Target: integrase from Pseudomonas, with the sequence MAIKLKRSNLQEDKYVYTWKRDKGDGKYIGPLDRAKVDKDEGYEVLEFIENLMNVHRKDKLSDVHAVENVLHAPELSTVVSRSDLNIVAKAALRW

Starting antibody Fv, numbered sequentially along each chain: VH: EVQLVESGGGLMRPGGSLKLSCAASGFTFSDYAMSWVRQTPEKRLEWVAYIKEDGSSAYYADTEKGRFTISRDNAKNTLYLQLSSLKIEDTAMYYCVRADSKHNVLDYWGQGTSVTVSS VL: DIKMTQSPSSMYASLGERVTFTCKASQDVGEAVSWFQQRPGKSPKTLIYRTSNLADGVPSRFSGSGSGQDYSLTISSLEYEDMGVYFCLQLKQRPLTFGGGTKLELK

Folding the sequences together gives this model.
């Protein structure tokens, strides 16, 4: 069964996010084709992590935090495309 | 008009406790996260604590090591900071600050309340 | 912790001059940078958020820019009321950390 992540699964004690699609905010309209991940937007980060974990059949909270840490690694600050982030995160985590 | 008014500061000895309050008006209090920021006698600004709009989560600077507790009462439009086990280095002007989590901004500051810890 | 470095600690400028404040982060902060003004004897006031967005009620002579580790605040034409200390803040990671400030004094 596919996992579903929620806001409380992220490390908000470490990473600061905007939450643009909170209840009552209306429809989220991200970049066309969703080619990039906004690493500062909590719902975009959740969606990225959820998809990557489901593809690789990961289900632990520690896996959520591991992907989250990769997304925010300073050496990856210029890597923002969804396709590149999938590749880099898979490699970094040996998934 | 957004207004934030802090109170409850004073002169304390090390080991003492104080509870700071911040009365908010001019906006829907429960729509905004809140923060405490302090300014030391050397004029450095230090983030102290942050609390979500509904009070469900709170975050603290590591230097506090569980000595401070941020809380809010949305029915009374009031933010609190419980200071415990006070140290001389906690001497500062304590500011109540409104946060807009949609834009990731600390957008309004109160006038501050002074806490002095000396032996 | 992310360190925010502001230098110099003070500047002198004349009315009408263009003034630029700089702030350097110890790592990339993803443009999550705000700027604050503190006039003598007053509490801080938010000028700029997310690098370049002007806060409500802030005059258009203020602007912000930057990316990665390097951020700046510019006053296009200095006015008398702009005297005070200017602070940057990174909001990328907790703990939120401020720069040490740059004091602006009029000649």
């Amino acid at each position: 069964m596919a996992i579903k992540l929620k806001r409380s699964n992220l490390q908000e004690d470490k990473y600061v996010y905007t939450w643009k699609r909170d209840k009552g905010d209306g429809k989220y309209i991200g970049p066309l084709d969703r080619a990039k991940v906004d690493k500062d937007e909590g719902y975009e980060v959740l969606e990225f992590i959820e998809n990557l974990m489901n593809v690789h059949r990961k289900d632990k909270l520690s896996d959520v935090h591991a992907v989250e840490n990769v997304l925010h690694a300073p050496e990856l600050s210029t890597v923002v495309s969804r396709s590149d982030l999938n590749i880099v995160a898979k490699a970094a985590l040996r998934w | 008009e957004v207004q934030l008014v802090e109170s409850g500061g004073g002169l304390m000895r090390p080991g003492g406790s104080l509870k700071l309050s911040c009365a908010a008006s001019g906006f829907t209090f429960s729509d905004y996260a809140m923060s405490w920021v302090r300014q030391t006698p050397e004029k450095r600004l230090e983030w102290v604590a942050y609390i979500k709009e509904d009070g469900s989560s709170a975050y603290y600077a590591d230097t506090e090591k569980g000595r401070f507790t941020i809380s809010r009462d949305n029915a009374k439009n009031t933010l609190y900071l419980q200071l415990s086990s006070l140290k001389i280095e906690d001497t500062a002007m304590y500011y109540c600050v409104r946060a807009d989590s949609k834009h990731n901004v600390l957008d309004y500051w109160g006038q501050g309340t002074s806490v002095t810890v000396s032996s | 912790d992310i360190k925010m470095t502001q230098s110099p600690s003070s500047m002198y400028a004349s009315l009408g001059e263009r003034v630029t404040f700089t702030c350097k982060a110890s790592q990339d902060v993803g443009e999550a940078v705000s700027w604050f003004q503190q006039r003598p004897g007053k509490s801080p006031k938010t000028l700029i958020y997310r690098t370049s967005n002007l806060a409500d009620g802030v005059p258009s002579r203020f602007s912000g820019s930057g990316s990665g580790q390097d951020y700046s605040l510019t006053i296009s034409s200095l006015e008398y009321e702009d005297m005070g200390v200017y602070f940057c803040l990174q909001l990328k990671q907790r703990p939120l950390t401020f720069g040490g400030g740059t004091k602006l004094e009029l000649k």

Every structure and every effect on binding described here is computed rather than measured.

## Trial 1

Heavy Y59K / light D28Y ranks lower than the starting design, which remains the current lead. In CDR-H2, Lys59 lies against target Glu12 and Asp13 as the tyrosine did, but forms no salt bridge, and heavy Lys52 loses its own bridge to Glu12. In CDR-L1, Tyr28 still touches target Ser77 but lacks the aspartate's hydrogen bond. Either lost polar contact could account for the drop.

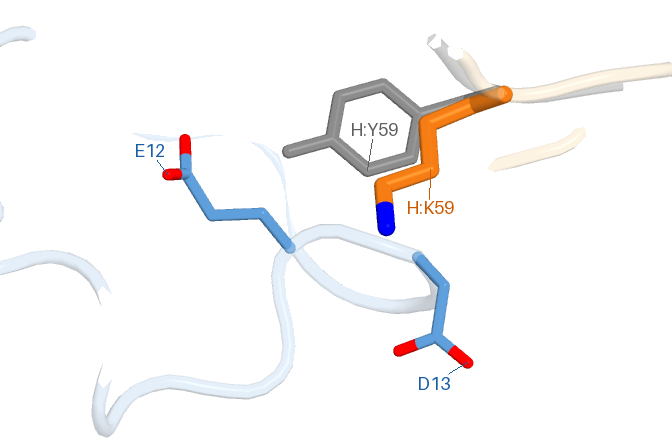
Heavy Y59K beside target Glu12 and Asp13, with the old side chain gray, the new one orange and target residues blue. The close-ups each come from a single predicted structure, whose polar contacts are dashed; the text follows the consensus of the predictions, so the two can differ.

## Trial 2

With heavy H103Q / light Q93D, predicted affinity falls sharply. In the current lead, heavy His103 in CDR-H3 only grazes target Thr18, while light Gln93 in CDR-L3 rests on target Tyr15. The variant cannot be placed reliably, so its contacts are unknown. A short, charged aspartate is plausibly a poor partner for an aromatic ring, though the heavy substitution may contribute.

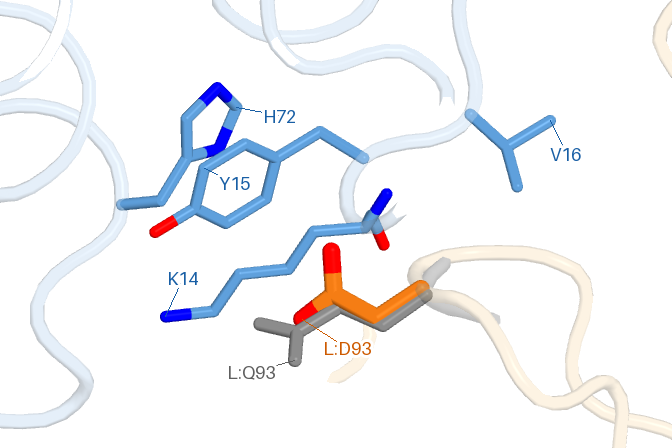
Light Q93D laid onto the earlier design's pose, with target Lys14, Tyr15, Val16 and His72.

## Trial 3

Light D28E/G30R scores about level with the current lead and is not kept. Where Gly30 scarcely reached target Asp40, Arg30 forms a salt bridge with it, packs against it and target Lys39, and hydrogen-bonds to target His72. However, light Lys92 loses its bridge to Asp40, and light Glu28 lacks the hydrogen bond to target Ser77. Gains and losses appear to cancel, with one positive side chain replacing another at the same carboxylate.

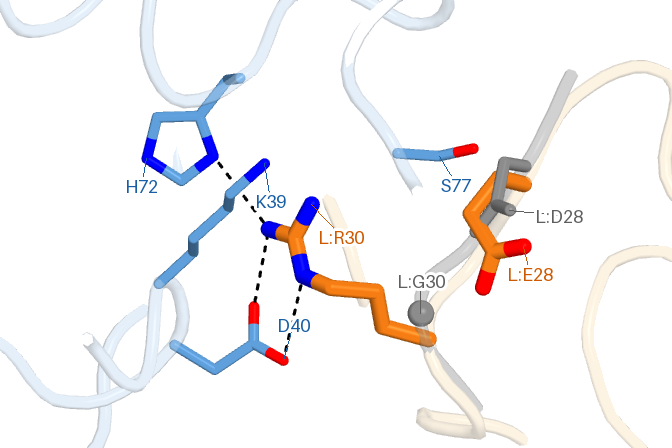
Light G30R and D28E with target Lys39, Asp40, His72 and Ser77.

## Trial 4

Predicted affinity rises with heavy K52R / light Q93L, and this variant becomes the current lead. Heavy Arg52 gives up the salt bridge to target Glu12 and packs against target Arg7, so like charges remain close together. Light Leu93 sits on target Tyr15 as the glutamine did. A nonpolar side chain probably suits that ring better than an amide, but the two substitutions arrive together and neither can take sole credit.

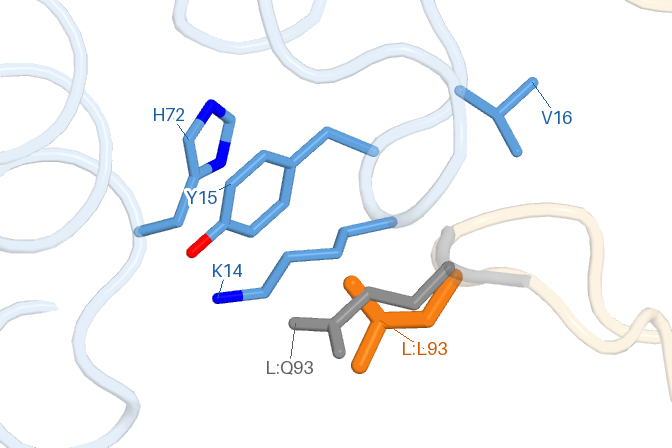
Light Q93L with target Lys14, Tyr15, Val16 and His72.

## Trial 5

Heavy S101N / light R94L is expected to hurt binding. In CDR-H3, Asn101 preserves the backbone hydrogen bond with target Trp19. In CDR-L3, Leu94 keeps both the packing against target Asp13 and Val16 and the backbone pairing with target Lys14. What disappears is the arginine's hydrogen bonding to the backbone of target Glu12 and Tyr15. A leucine side chain has no donor to offer, which is a likely source of the loss.

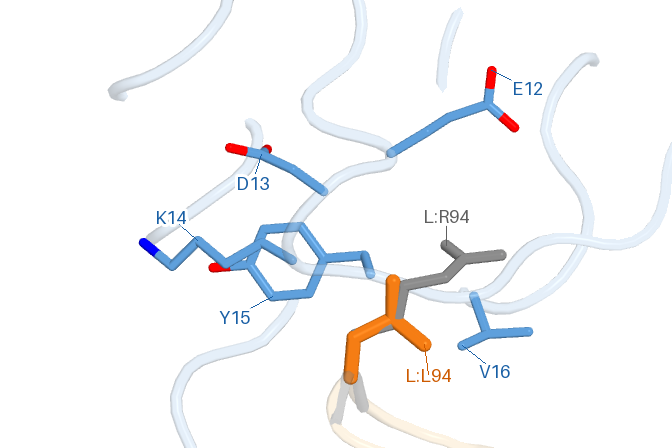
Light R94L alongside target Glu12, Asp13, Lys14, Tyr15 and Val16.

## Trial 6

Light L93G/R94L scores far below the current lead, and no dependable bound structure emerges. Glycine removes the side chain that lay on target Tyr15, while leucine again removes the arginine's hydrogen-bond donors. Since R94L was compatible with a defined pose in trial 5, suspicion falls on Gly93, which may both cost packing and loosen CDR-L3.

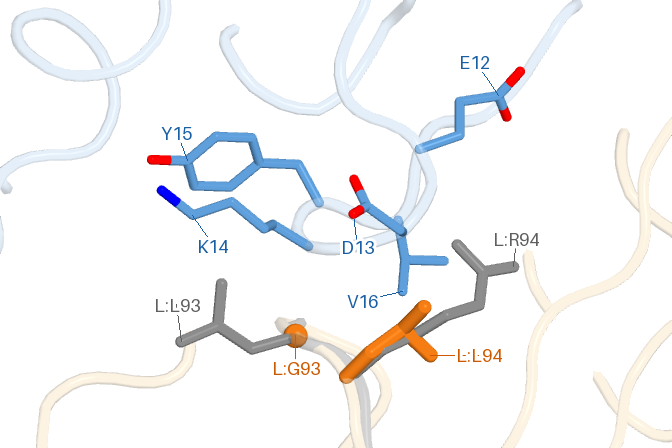
Light L93G/R94L laid onto the earlier design's pose, with target Glu12 through Val16.

## Trial 7

For heavy S30W / light Q27D, predicted affinity is lower. Heavy position 30, in CDR-H1, makes no consistent target contact as serine or tryptophan. Light Gln27, in CDR-L1, brushes target Pro74, and the shorter aspartate loses that marginal contact. These small differences do not explain the drop.

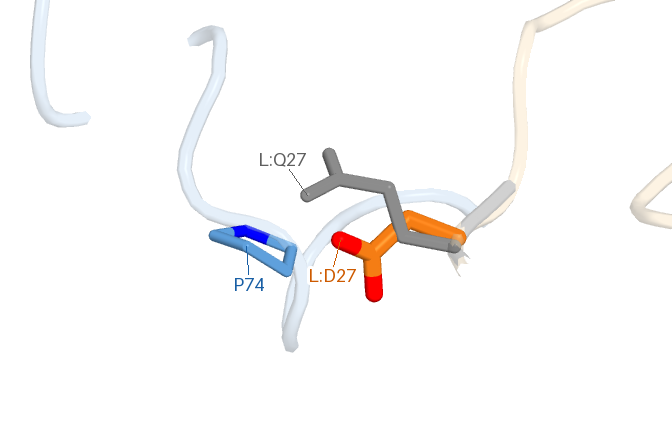
Light Q27D near target Pro74.

## Trial 8

Heavy S30G/S101R ranks lower than the current lead. Position 30 again stays out of steady contact. Arg101 gains a salt bridge to target Glu12, but it also approaches the positive target Arg7, and the backbone hydrogen bond with target Trp19 is gone. The new ion pair may be too little to pay for repulsion and lost backbone pairing.

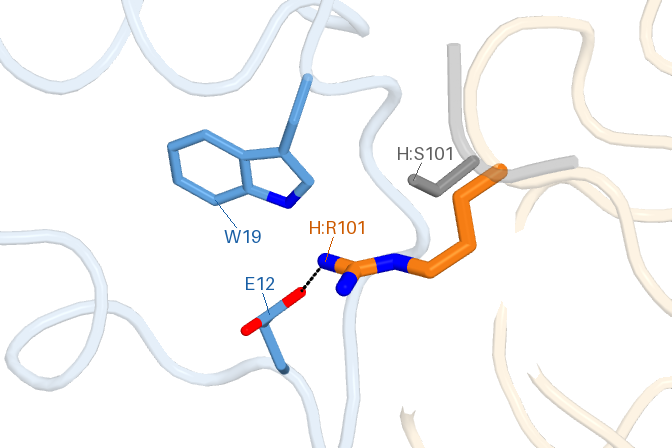
Heavy S101R with target Glu12 and Trp19.

## Trial 9

Predicted affinity falls steeply with heavy Y59K / light K92W, and the binding mode is left unresolved. In the current lead, heavy Tyr59 lies against target Glu12 and Asp13. Light Lys92, in CDR-L3, pairs its backbone with target Val16 and its charge with target Asp40. Tryptophan is bulky and cannot make that salt bridge. Y59K accompanied a milder loss in trial 1, which points toward Trp92 without isolating it.

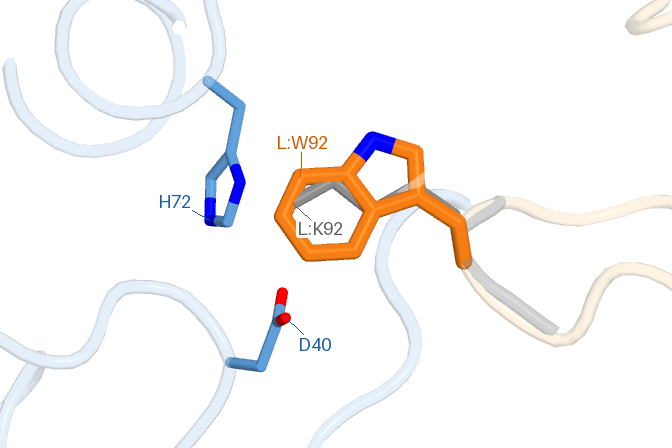
Light K92W laid onto the earlier design's pose, with target Asp40 and His72.

## Trial 10

Heavy N104G / light A55L scores above the current lead and replaces it, carrying heavy Arg52 and light Leu93 forward. In CDR-H3, Asn104 lightly touched target Val16 and Thr18, whereas glycine skims only Thr18. Light position 55, in CDR-L2, has no stable target contact before or after. Elsewhere in that loop, light Arg50 now packs against target Asp40. The benefit may therefore be indirect, through a shift in how the loops sit, and could come from either substitution.

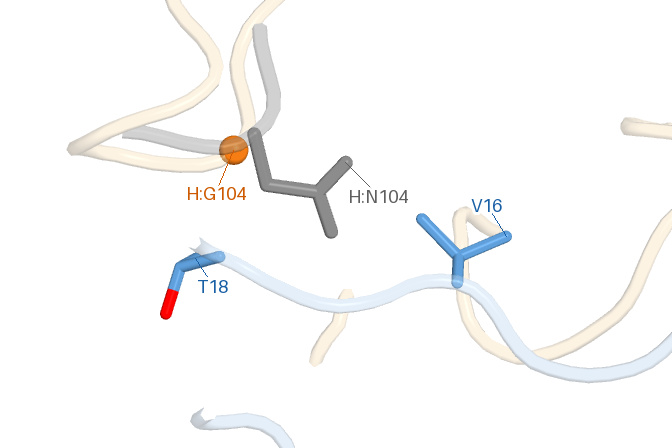
Heavy N104G with target Val16 and Thr18.

## Trial 11

Heavy A99V / light L91D leaves predicted affinity essentially unchanged, and the current lead stands. Heavy position 99, in CDR-H3, has no lasting target contact with either side chain. Light position 91, in CDR-L3, just reaches target Val16 as leucine or aspartate. Such limited involvement may be why even a new charge is tolerated.

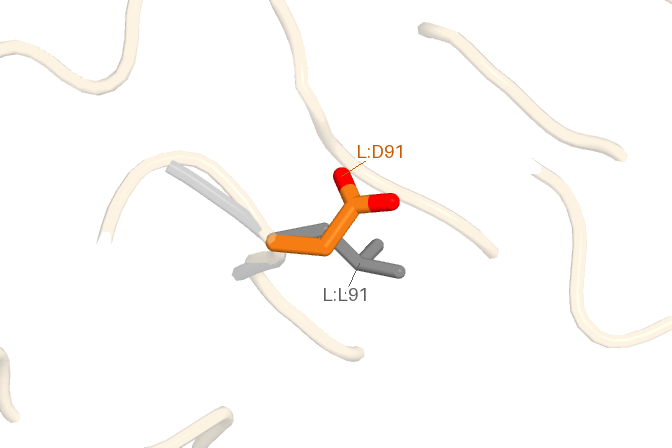
Light L91D, with no target residue close enough to be drawn.

## Trial 12

With heavy K102G / light K92Y, the design ranks lower. Heavy Lys102 in CDR-H3 rests against target Lys20, and glycine leaves only glancing contacts with target Thr18, Trp19, Lys20 and Lys23. Light Tyr92 retains the backbone bond to target Val16 but merely packs against target Asp40, where lysine formed a salt bridge. An aromatic ring can thus fit here, and the cost probably comes from the missing charge, the lost heavy-chain packing, or both.

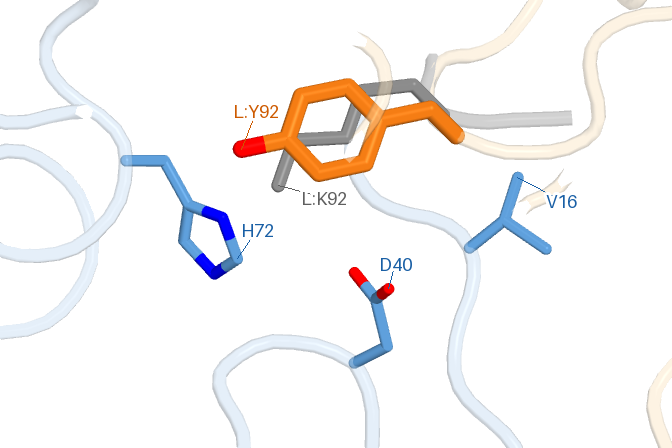
Light K92Y with target Val16, Asp40 and His72.

## Trial 13

Light G30H/L93W is expected to hurt. His30 makes faint contacts with target Lys39, Asp40 and Ser77, where glycine grazed Asp40 alone. Trp93 stays on target Tyr15 and extends to target His72. Light Lys92 also gains a hydrogen bond to His72, and light Arg94 gains packing against target Lys14. The contacts do not explain the decline, but they show that a more extensive interface need not rank higher.

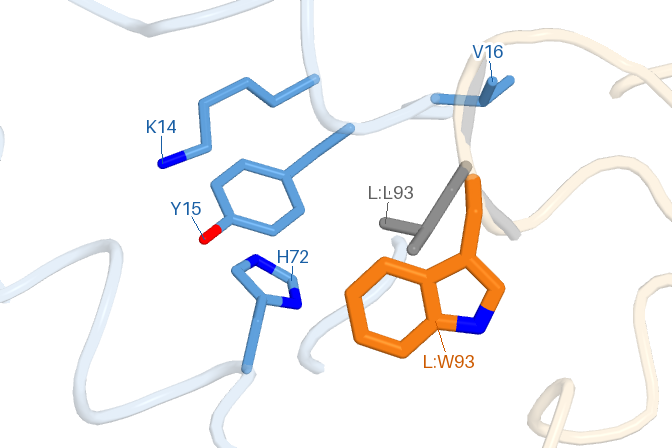
Light L93W with target Lys14, Tyr15, Val16 and His72.

## Trial 14

Predicted affinity is much lower for light D28N/K92I. No trustworthy pose shows whether Asn28 keeps the aspartate's hydrogen bond to target Ser77. Isoleucine cannot replace the lysine's salt bridge to target Asp40, and its branching close to the main chain might disturb the backbone pairing with target Val16. The share due to each substitution is unknown.

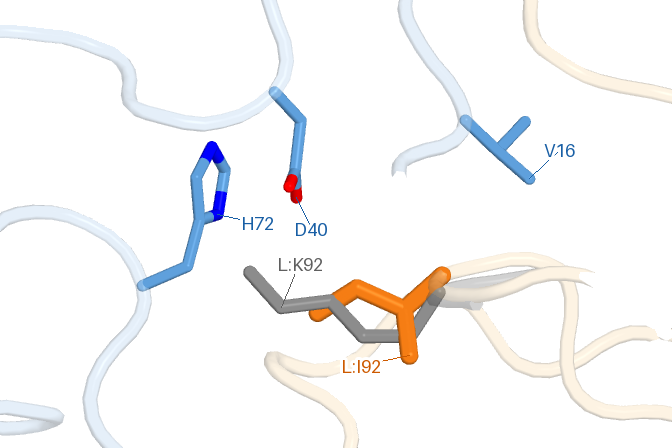
Light K92I laid onto the earlier design's pose, with target Val16, Asp40 and His72.

## Trial 15

Heavy R52Y / light G30N scores below the current lead. Heavy Tyr52 removes the positive charge beside target Arg7 and instead packs against and hydrogen-bonds to target Glu12. Light Asn30 adds a hydrogen bond to target Asp40. In exchange, the packing at Arg7 is lost, as is that of light Arg50 against Asp40. As in trial 3, a new partner for Asp40 at light position 30 seems to come at the expense of an existing one.

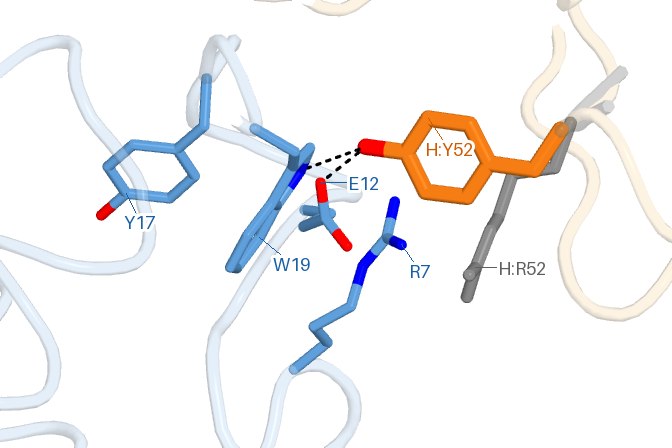
Heavy R52Y with target Arg7, Glu12, Tyr17 and Trp19.

## Trial 16

Heavy S101A / light L91W ranks far lower. Heavy Ala101 maintains the backbone bond with target Trp19, light Trp91 packs against target Val16 where leucine hardly reached, and light Lys92 gains a hydrogen bond to target His72. None of this accounts for so large a loss. Strain from fitting a bulky indole into CDR-L3 is one possibility, and a structural role for the serine hydroxyl is another.

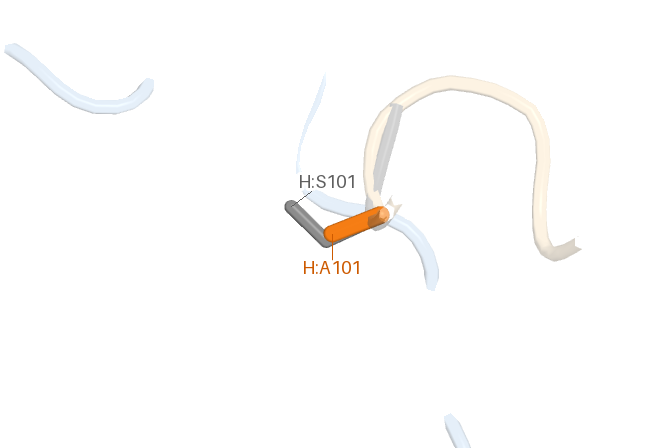
Heavy S101A, with no target residue close enough to be drawn.

## Trial 17

Heavy D31S / light L93A is expected to hurt badly, and the variant's position on the target is uncertain. Heavy Asp31, in CDR-H1, has no regular target contact in the current lead, whereas light Leu93 lies on target Tyr15. Alanine is probably too short to cover that ring. This agrees with the large losses that accompanied aspartate and glycine here, although each had a second substitution.

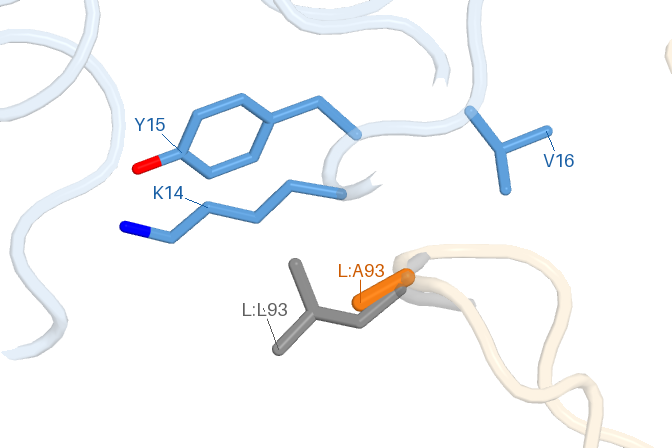
Light L93A laid onto the earlier design's pose, with target Lys14, Tyr15 and Val16.

## Trial 18

With light R50Y/K92L, predicted affinity falls a long way, and the complex cannot be modelled with confidence. In the current lead, light Arg50 and Lys92 both form salt bridges with target Asp40. Both replacements are neutral, so the likely problem is a carboxylate left without either positive partner.

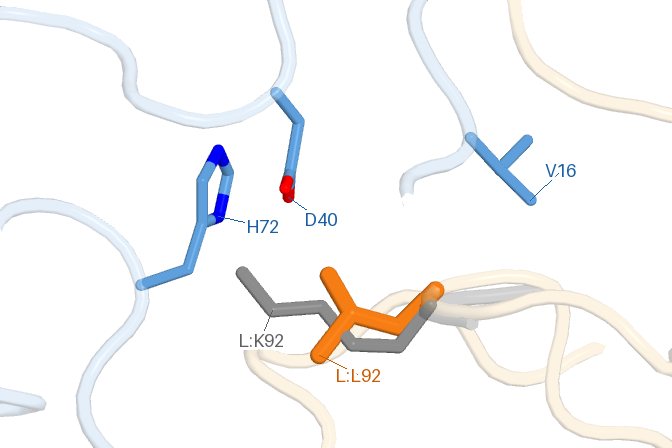
Light K92L laid onto the earlier design's pose, with target Val16, Asp40 and His72.

## Final design

The best design overall comes from trial 10 and carries heavy K52R/N104G and light A55L/Q93L. It ranks far higher than the starting design, and its interface is predicted with moderate confidence.

Final sequence: VH: EVQLVESGGGLMRPGGSLKLSCAASGFTFSDYAMSWVRQTPEKRLEWVAYIREDGSSAYYADTEKGRFTISRDNAKNTLYLQLSSLKIEDTAMYYCVRADSKHGVLDYWGQGTSVTVSS VL: DIKMTQSPSSMYASLGERVTFTCKASQDVGEAVSWFQQRPGKSPKTLIYRTSNLLDGVPSRFSGSGSGQDYSLTISSLEYEDMGVYFCLQLKLRPLTFGGGTKLELK

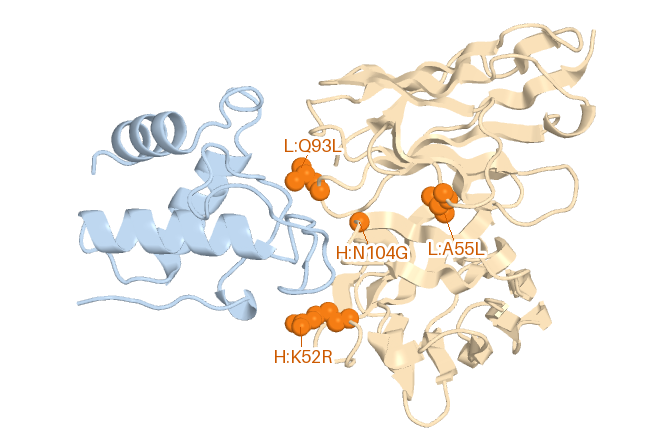
The whole final complex, with the target pale blue, the binder pale orange and side chains that differ from the start shown as orange spheres.

## What this target wants

The predictions favor an interface built around light positions 92 to 94, although every trial changes two residues, so single-position preferences are inferences. Position 92 suits a lysine, which bridges to target Asp40 alongside light Arg50 while its backbone pairs with target Val16. Position 93 suits a medium-sized nonpolar side chain, such as leucine, against target Tyr15. Position 94 suits an arginine, which hydrogen-bonds to the backbone of target Glu12 while its own backbone pairs with target Lys14.

Around this core, the favored design keeps light Asp28 hydrogen-bonded to target Ser77 and the backbone of heavy Ser101 paired with target Trp19. Heavy Arg52 packs against target Arg7, heavy Tyr59 against target Glu12 and Asp13, and heavy Lys102 against target Lys20. Heavy Gly104 and light Leu55 are favored as a pair despite little direct contact.

The predictions argue against a neutral residue at light 92, a tiny, acidic or very bulky one at light 93, and the loss of side-chain donors at light 94. They also discourage replacing heavy Ser101, and give no reward for extra partners for target Asp40 that displace existing ones.